# A nanobody against a helix-turn-helix regulator

How does a binder grip a surface that water already suits so well? This site, on a helix-turn-helix transcriptional regulator from Alkalicoccobacillus, combined acidic loops, a largely polar helix face and a few aromatic rings. Burying polar groups costs them their water, so a binder has to offer replacement partners.

The target sequence: MYQITEPETPFAQFLSQHEITQQRMANMCGVSRETVRRLCKEDREPSVRSARRIIITLQDMDYKVDFDTFWDL

The starting nanobody: QVQLQESGGGLVQAGGSLRLSCAASGSLSGSSAMTWYRQAPGKQREWVATMYNNGTINYASSVEGRFTLSRDNAKNTVYLQMNSLKPEDTAVYYCNLGKRISSYWGQGTQVTVSS

Modelled complex:
Amino acid sequence: MYQITEPETPFAQFLSQHEITQQRMANMCGVSRETVRRLCKEDREPSVRSARRIIITLQDMDYKVDFDTFWDL
Amino acid sequence: QVQLQESGGGLVQAGGSLRLSCAASGSLSGSSAMTWYRQAPGKQREWVATMYNNGTINYASSVEGRFTLSRDNAKNTVYLQMNSLKPEDTAVYYCNLGKRISSYWGQGTQVTVSS
């Protein structure tokens, strides 16, 4: 499912491309699903704590990402 | 507003190579991602590869090792070098720019790999 029909962020595209659901991302990194949803659908940046949890989790899974891949922190 | 133009598609024999280009007009500052997708007739659009503005590159497993992304910042152009092409790579290749909450698509370029 790769057709884009609604606004979404580069973070959302990453999750879709790697077949990671918002719920799975939230479960793996310990942030709320609503936080993940907002980062996927809204023009906003995460808190430092949320960014750290997300990026470290993805790096631990061997994804090539860094703190400035998705956001201007 | 950003406009994208793909080029470089064509007909090539299996084992051959092609280089696709995606040229973007407008500003690409901030967090952004330039992505190639492809779609064969009757199939869902498939992710191929993404380059983020910070230089990070990710590939789909089906193309890793055969396809290479690169960027010419002076021309605001991302290139997809496709080597060791297979008939299964036959598709229309689309360039996508994800920026903030907006996504921009090019019109696509046809790649046909004959056996």

All structures here were computational predictions, and outcomes were calculated at their interfaces rather than measured. Numbering runs sequentially along each chain, without an antibody scheme.

At the start, the binder's Tyr37, Trp47, Thr50 and Asn96 met the target helix at Gln13, Gln17 and His18. CDR1 and CDR2 lay along target Lys64 to Asp72, while CDR3 reached the loops around Glu8 and Asp43. Each variant was built on the best design so far, the working design.

## CDR1 and CDR3 against the acidic loops

Gly30→Arg + Ile101→His ranked far lower than the start. In CDR1, Gly30 had grazed target Asp72. In CDR3, Ile101 had rested on target Pro7, Glu42 and Asp43, with a backbone hydrogen bond to Glu8. The variant could not be placed reliably, and neither substitution could be blamed alone.

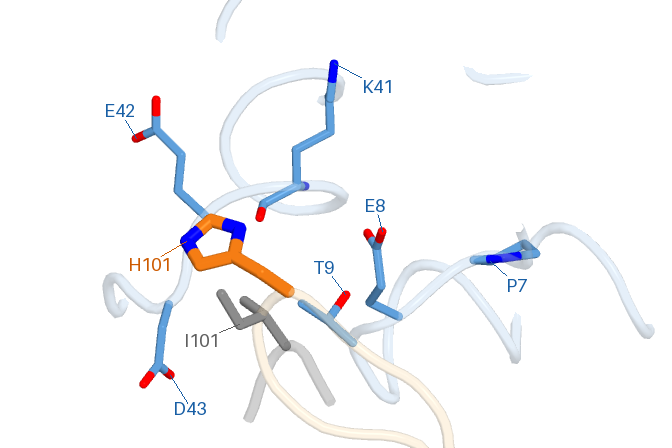
Ile101→His, with the old side chain gray, the new one orange, and target residues including Pro7, Glu42 and Asp43 blue. Dashes in these pictures mark polar contacts in a single prediction; the discussion ignores those that don't recur across predictions.

The calculation strongly disfavored Ala33→Ser + Ile101→Leu. Ala33 of CDR1 had lightly touched target Pro10 and Gln13. Serine added polarity there and leucine moved a branch point in CDR3, but no dependable complex emerged to show which mattered.

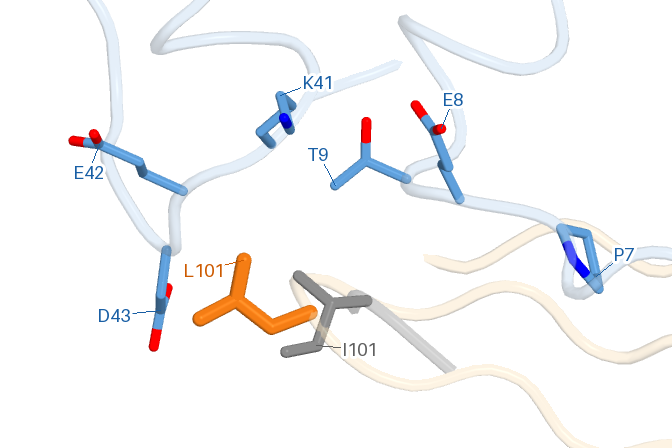
Ile101→Leu beside target Pro7, Glu8, Glu42 and Asp43.

With Ser29→Leu + Gly98→Gln, the modelled interface improved. Position 29 in CDR1 made no lasting contact before or after. In CDR3, Gly98 had only brushed target Pro10 and Gln13, whereas glutamine lay against Glu8, Thr9, Pro10 and Gln13, hydrogen bonding to Gln13 and the Glu8 backbone. Binder Ala33 also settled onto Pro10 and Arg100 gained a salt bridge to target Asp72, though Ile101 lost its backbone bond.

An amide can both donate and accept hydrogen bonds, so glutamine plausibly filled a polar gap, although it was not tested alone. Both substitutions entered the working design.

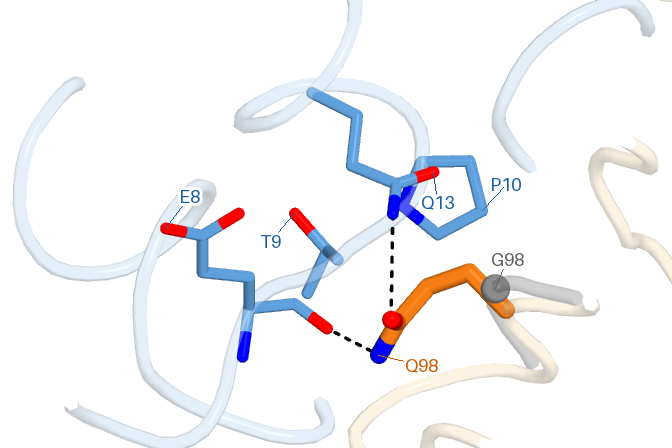
Gly98→Gln with target Glu8, Thr9, Pro10 and Gln13.

Ser103→Asn, in CDR3, was predicted to be highly deleterious. The serine had no regular partner on the target, yet the variant lacked a credible binding mode. The contacts did not explain this.

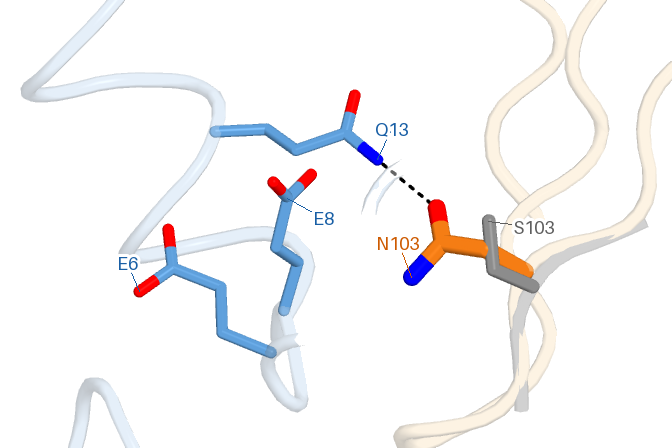
Ser103→Asn near target Glu6, Glu8 and Gln13.

Computed binding fell sharply with Thr50→Ser + Gln98→Lys. Thr50 of CDR2 had hydrogen bonded to target Gln17, and Gln98 had linked target Glu8 and Gln13. Losing threonine's methyl group or trading an amide for a charge might have hurt, but the complex was too uncertain to tell.

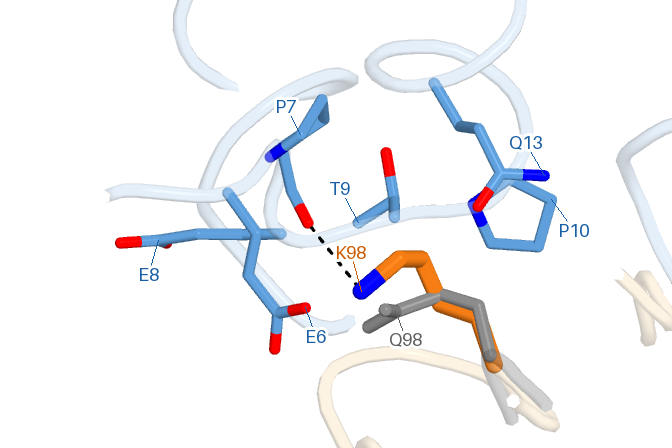
Gln98→Lys alongside target Glu8, Pro10 and Gln13.

Ser31→Lys + Ile101→Met came out about neutral in the calculation. In CDR1, Ser31's hydrogen bonds to target Trp71 and Asp72 gave way to lysine salt bridges with Asp43 and Glu45. Methionine kept isoleucine's neighbors and added target Glu8, Thr9 and Lys41. However, binder Ala33 lost Pro10 and Arg100 lost its bridge to Asp72. Gains and losses may have cancelled, and the working design stayed unchanged.

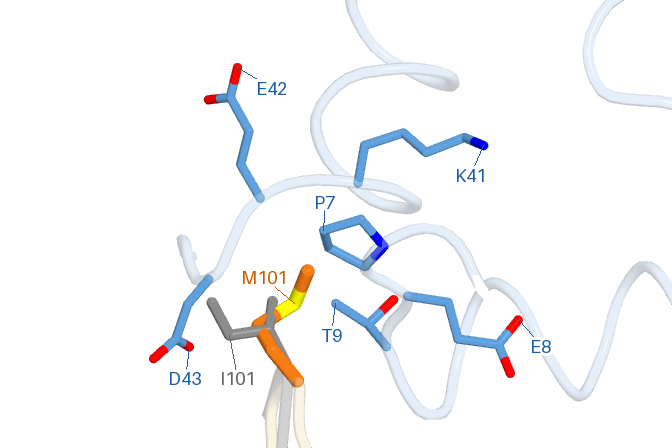
Ile101→Met among target Pro7 to Thr9 and Lys41 to Asp43.

The modelled interface deteriorated badly with Gln98→Leu + Ser103→Asn. Leucine still touched target Thr9, Pro10 and Gln13 but could not make glutamine's hydrogen bonds. Asn103 bonded to target Gln13 and the Pro7 backbone, while binder Arg100 lost its packing against Asp43 and its bridge to Asp72. The missing amide at 98 may have mattered, but Asn103 had already been disfavored alone.

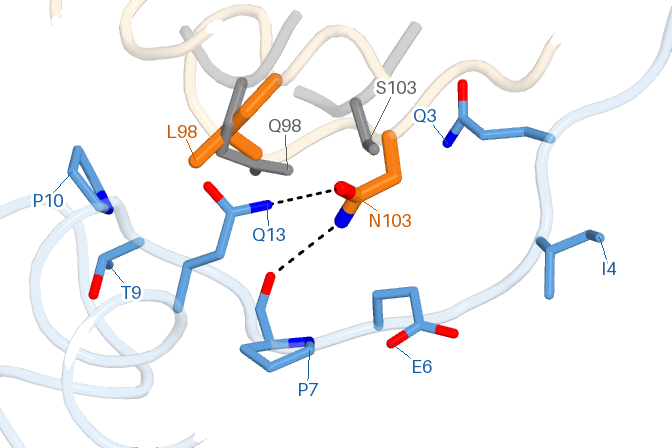
Gln98→Leu + Ser103→Asn with target Glu6, Pro7, Pro10 and Gln13.

Ser32→Arg ranked far below the working design. This CDR1 serine had just reached target Pro10, and arginine left no trustworthy placement. Its bulk may have outweighed any attraction to the acidic surface.

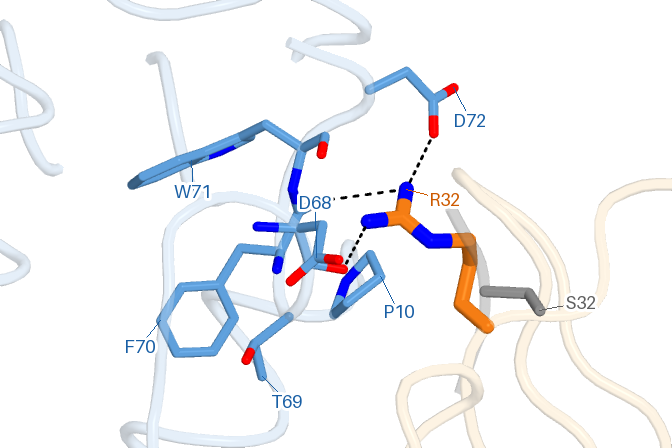
Ser32→Arg near target Pro10 and Asp68 to Asp72.

## The Lys64 loop and its surroundings

Computed binding went down with Asn58→Ser in CDR2. Asparagine had hydrogen bonded to the backbone of target Lys64, whereas the shorter serine bonded to His18. Binder Thr56 also lost Lys64, although Tyr52 gained packing against target Pro10 and Phe14. Holding the Lys64 loop seemed worth more than the new contacts.

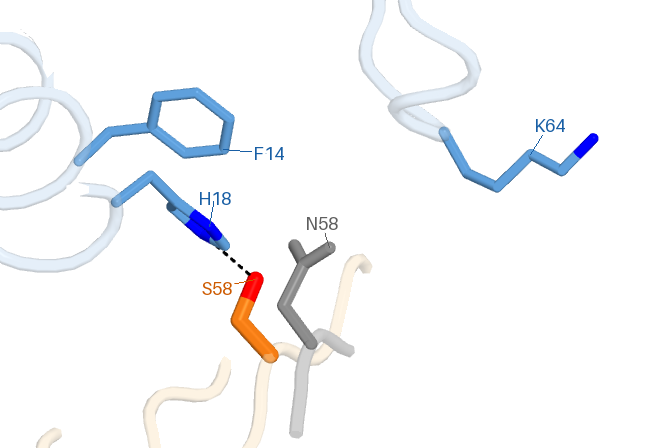
Asn58→Ser with target Phe14, His18 and Lys64.

Gly30→Asp + Thr56→Lys was heavily disfavored by the calculation. Gly30 had sat near target Asp72 and Thr56 against target Lys64, so each substitution risked bringing like charges together. Without a reliable complex, that repulsion remained an inference.

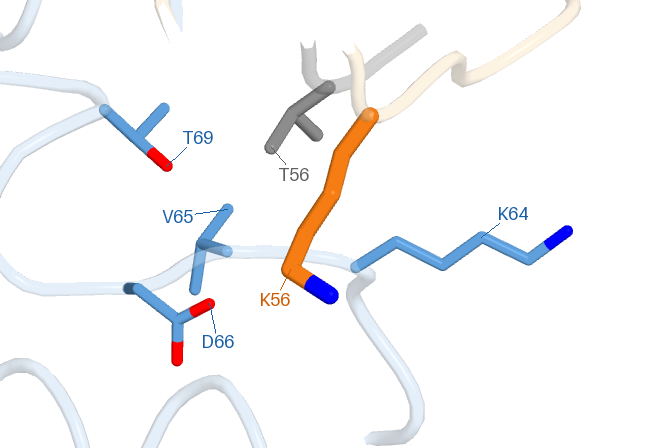
Thr56→Lys beside target Lys64, Asp66 and Thr69.

Ser32→Val + Thr56→His also ranked much lower. Two small hydroxyl side chains, next to target Pro10 and Lys64 respectively, became larger, and no convincing arrangement was found. Crowding at either position was possible.

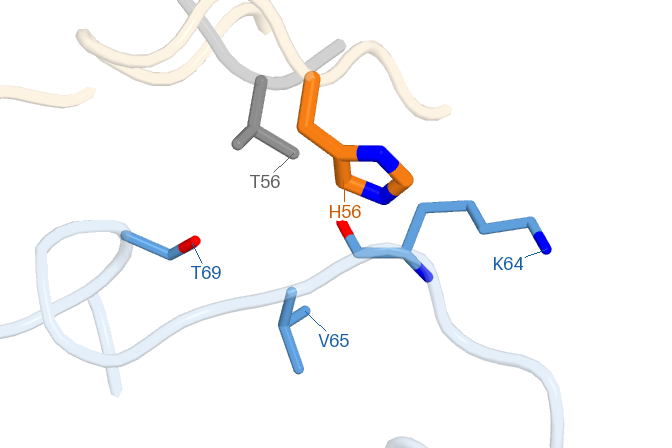
Thr56→His beside target Lys64, Val65 and Thr69.

## The rim and the Asp68 to Asp72 stretch

Leu28→Ile + Ser103→Asn was predicted to be beneficial, and both were carried forward. Position 28 in CDR1 had no consistent target contact in either form, and Asn103 merely skimmed target Gln13. Elsewhere, binder Thr56 gained a hydrogen bond to target Thr69. Since Asn103 alone had fared so poorly, its effect appeared to depend on residue 28, perhaps through loop shape.

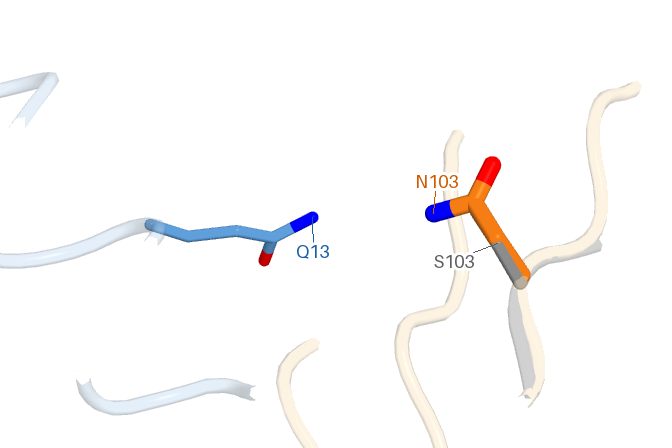
Ser103→Asn next to target Gln13.

Asn54→Thr + Ile101→Asn sent computed binding steeply down. Asn54 of CDR2 had nestled against target Asp68 and Thr69, hydrogen bonding to both, and Ile101 had leaned on target Glu42 and Asp43. The variant had no well-defined placement, and either shorter reach at 54 or lost nonpolar surface at 101 could have been responsible.

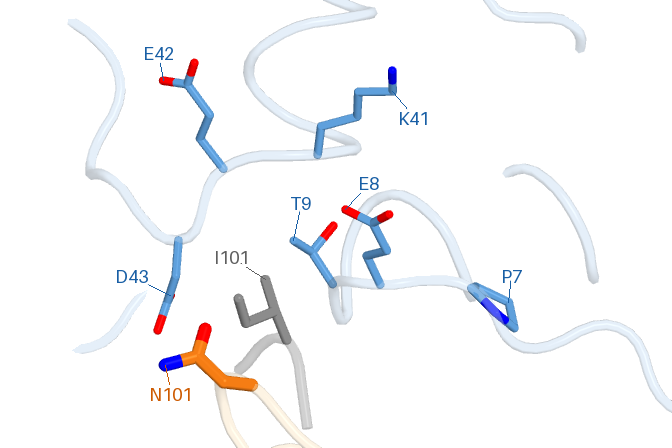
Ile101→Asn with target Pro7, Glu42 and Asp43.

Under Ser31→Val, the modelled interface deteriorated greatly. Serine had hydrogen bonded to the backbone of target Phe70 and, through its own backbone, to Asp72. Valine kept no stable contact, and binder Thr56 and Gln98 lost their hydrogen bonds to Thr69 and Gln13. A few new contacts appeared, but removing the hydroxyl seemed to unsettle the wider fit.

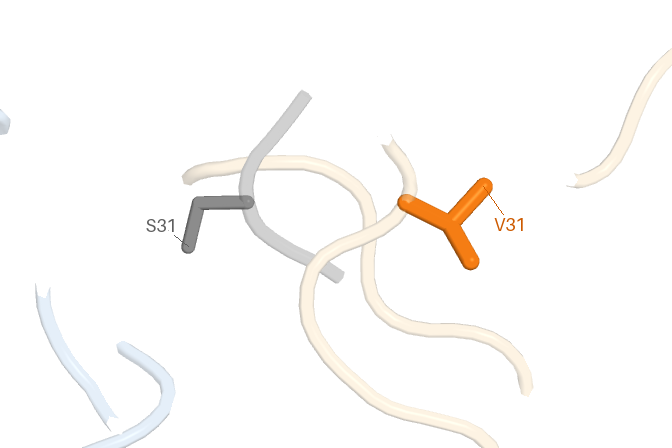
Ser31→Val, with the old binder laid onto the new pose and no target residue close enough to draw.

Asn53→Gly ranked higher and joined the working design. Neither residue at this CDR2 position held the target, so contacts offered no explanation. Glycine's backbone freedom may have eased the turn between binder Tyr52 and Asn54.

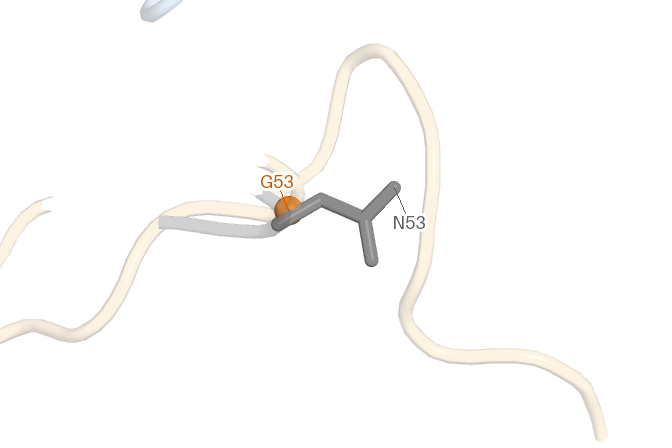
Asn53→Gly, with no target residue near enough to show.

The calculation disfavored Gly30→Lys. Where glycine had scarcely met target Asp72, lysine formed a salt bridge with Asp68. Next door, however, binder Ser31 exchanged both hydrogen bonds for simple packing against Phe70 and Trp71. The new charge pair apparently did not repay that loss.

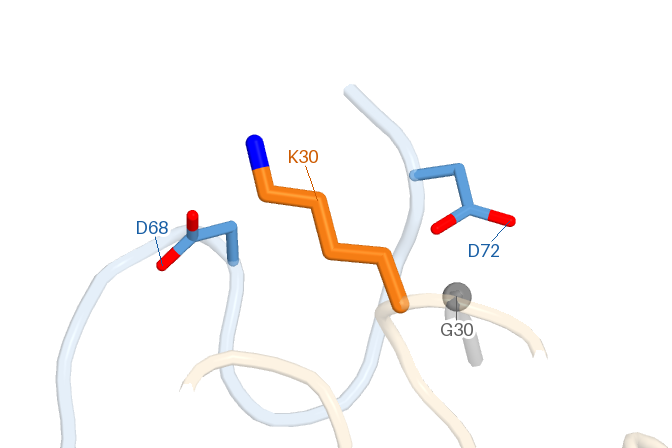
Gly30→Lys with target Asp68 and Asp72.

## The whole interface

The best design carried Leu28→Ile + Ser29→Leu + Asn53→Gly + Gly98→Gln + Ser103→Asn. It ranked far higher than the start, with a confidently predicted interface.

Its sequence: QVQLQESGGGLVQAGGSLRLSCAASGSILGSSAMTWYRQAPGKQREWVATMYGNGTINYASSVEGRFTLSRDNAKNTVYLQMNSLKPEDTAVYYCNLQKRISNYWGQGTQVTVSS

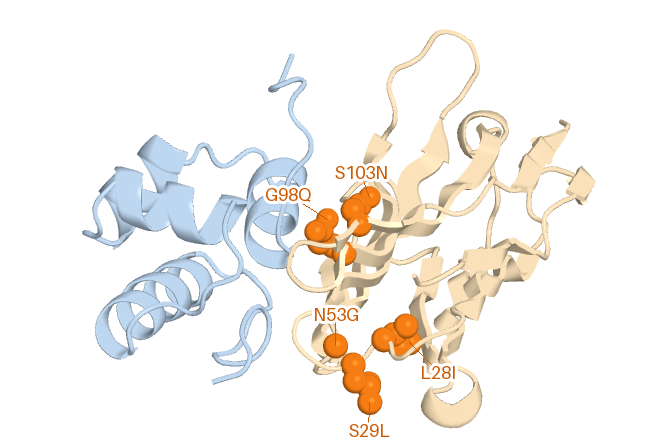
The final complex, with the target pale blue, the binder pale orange, and side chains that differ from the start as orange spheres.

The predictions favored well-placed, neutral hydrogen bonding groups: binder Ser31 at target Phe70 and Asp72, Gln98 between Glu8 and Gln13, and Asn54, Thr56 and Asn58 along Lys64 to Thr69. Binder Tyr37, Thr50 and Asn96 bonded to the helix glutamines, while Ala33, Trp47, Tyr52 and Ile101 supplied packing. Arg100 provided the positive charge for target Asp43, Glu45 and Asp72.

They also favored small residues at binder positions 30 and 32, glycine at 53, and Asn103 only alongside Ile28. They argued against valine at 31, shortening Asn58, and adding positive charge at the expense of existing hydrogen bonds merely because the target is acidic.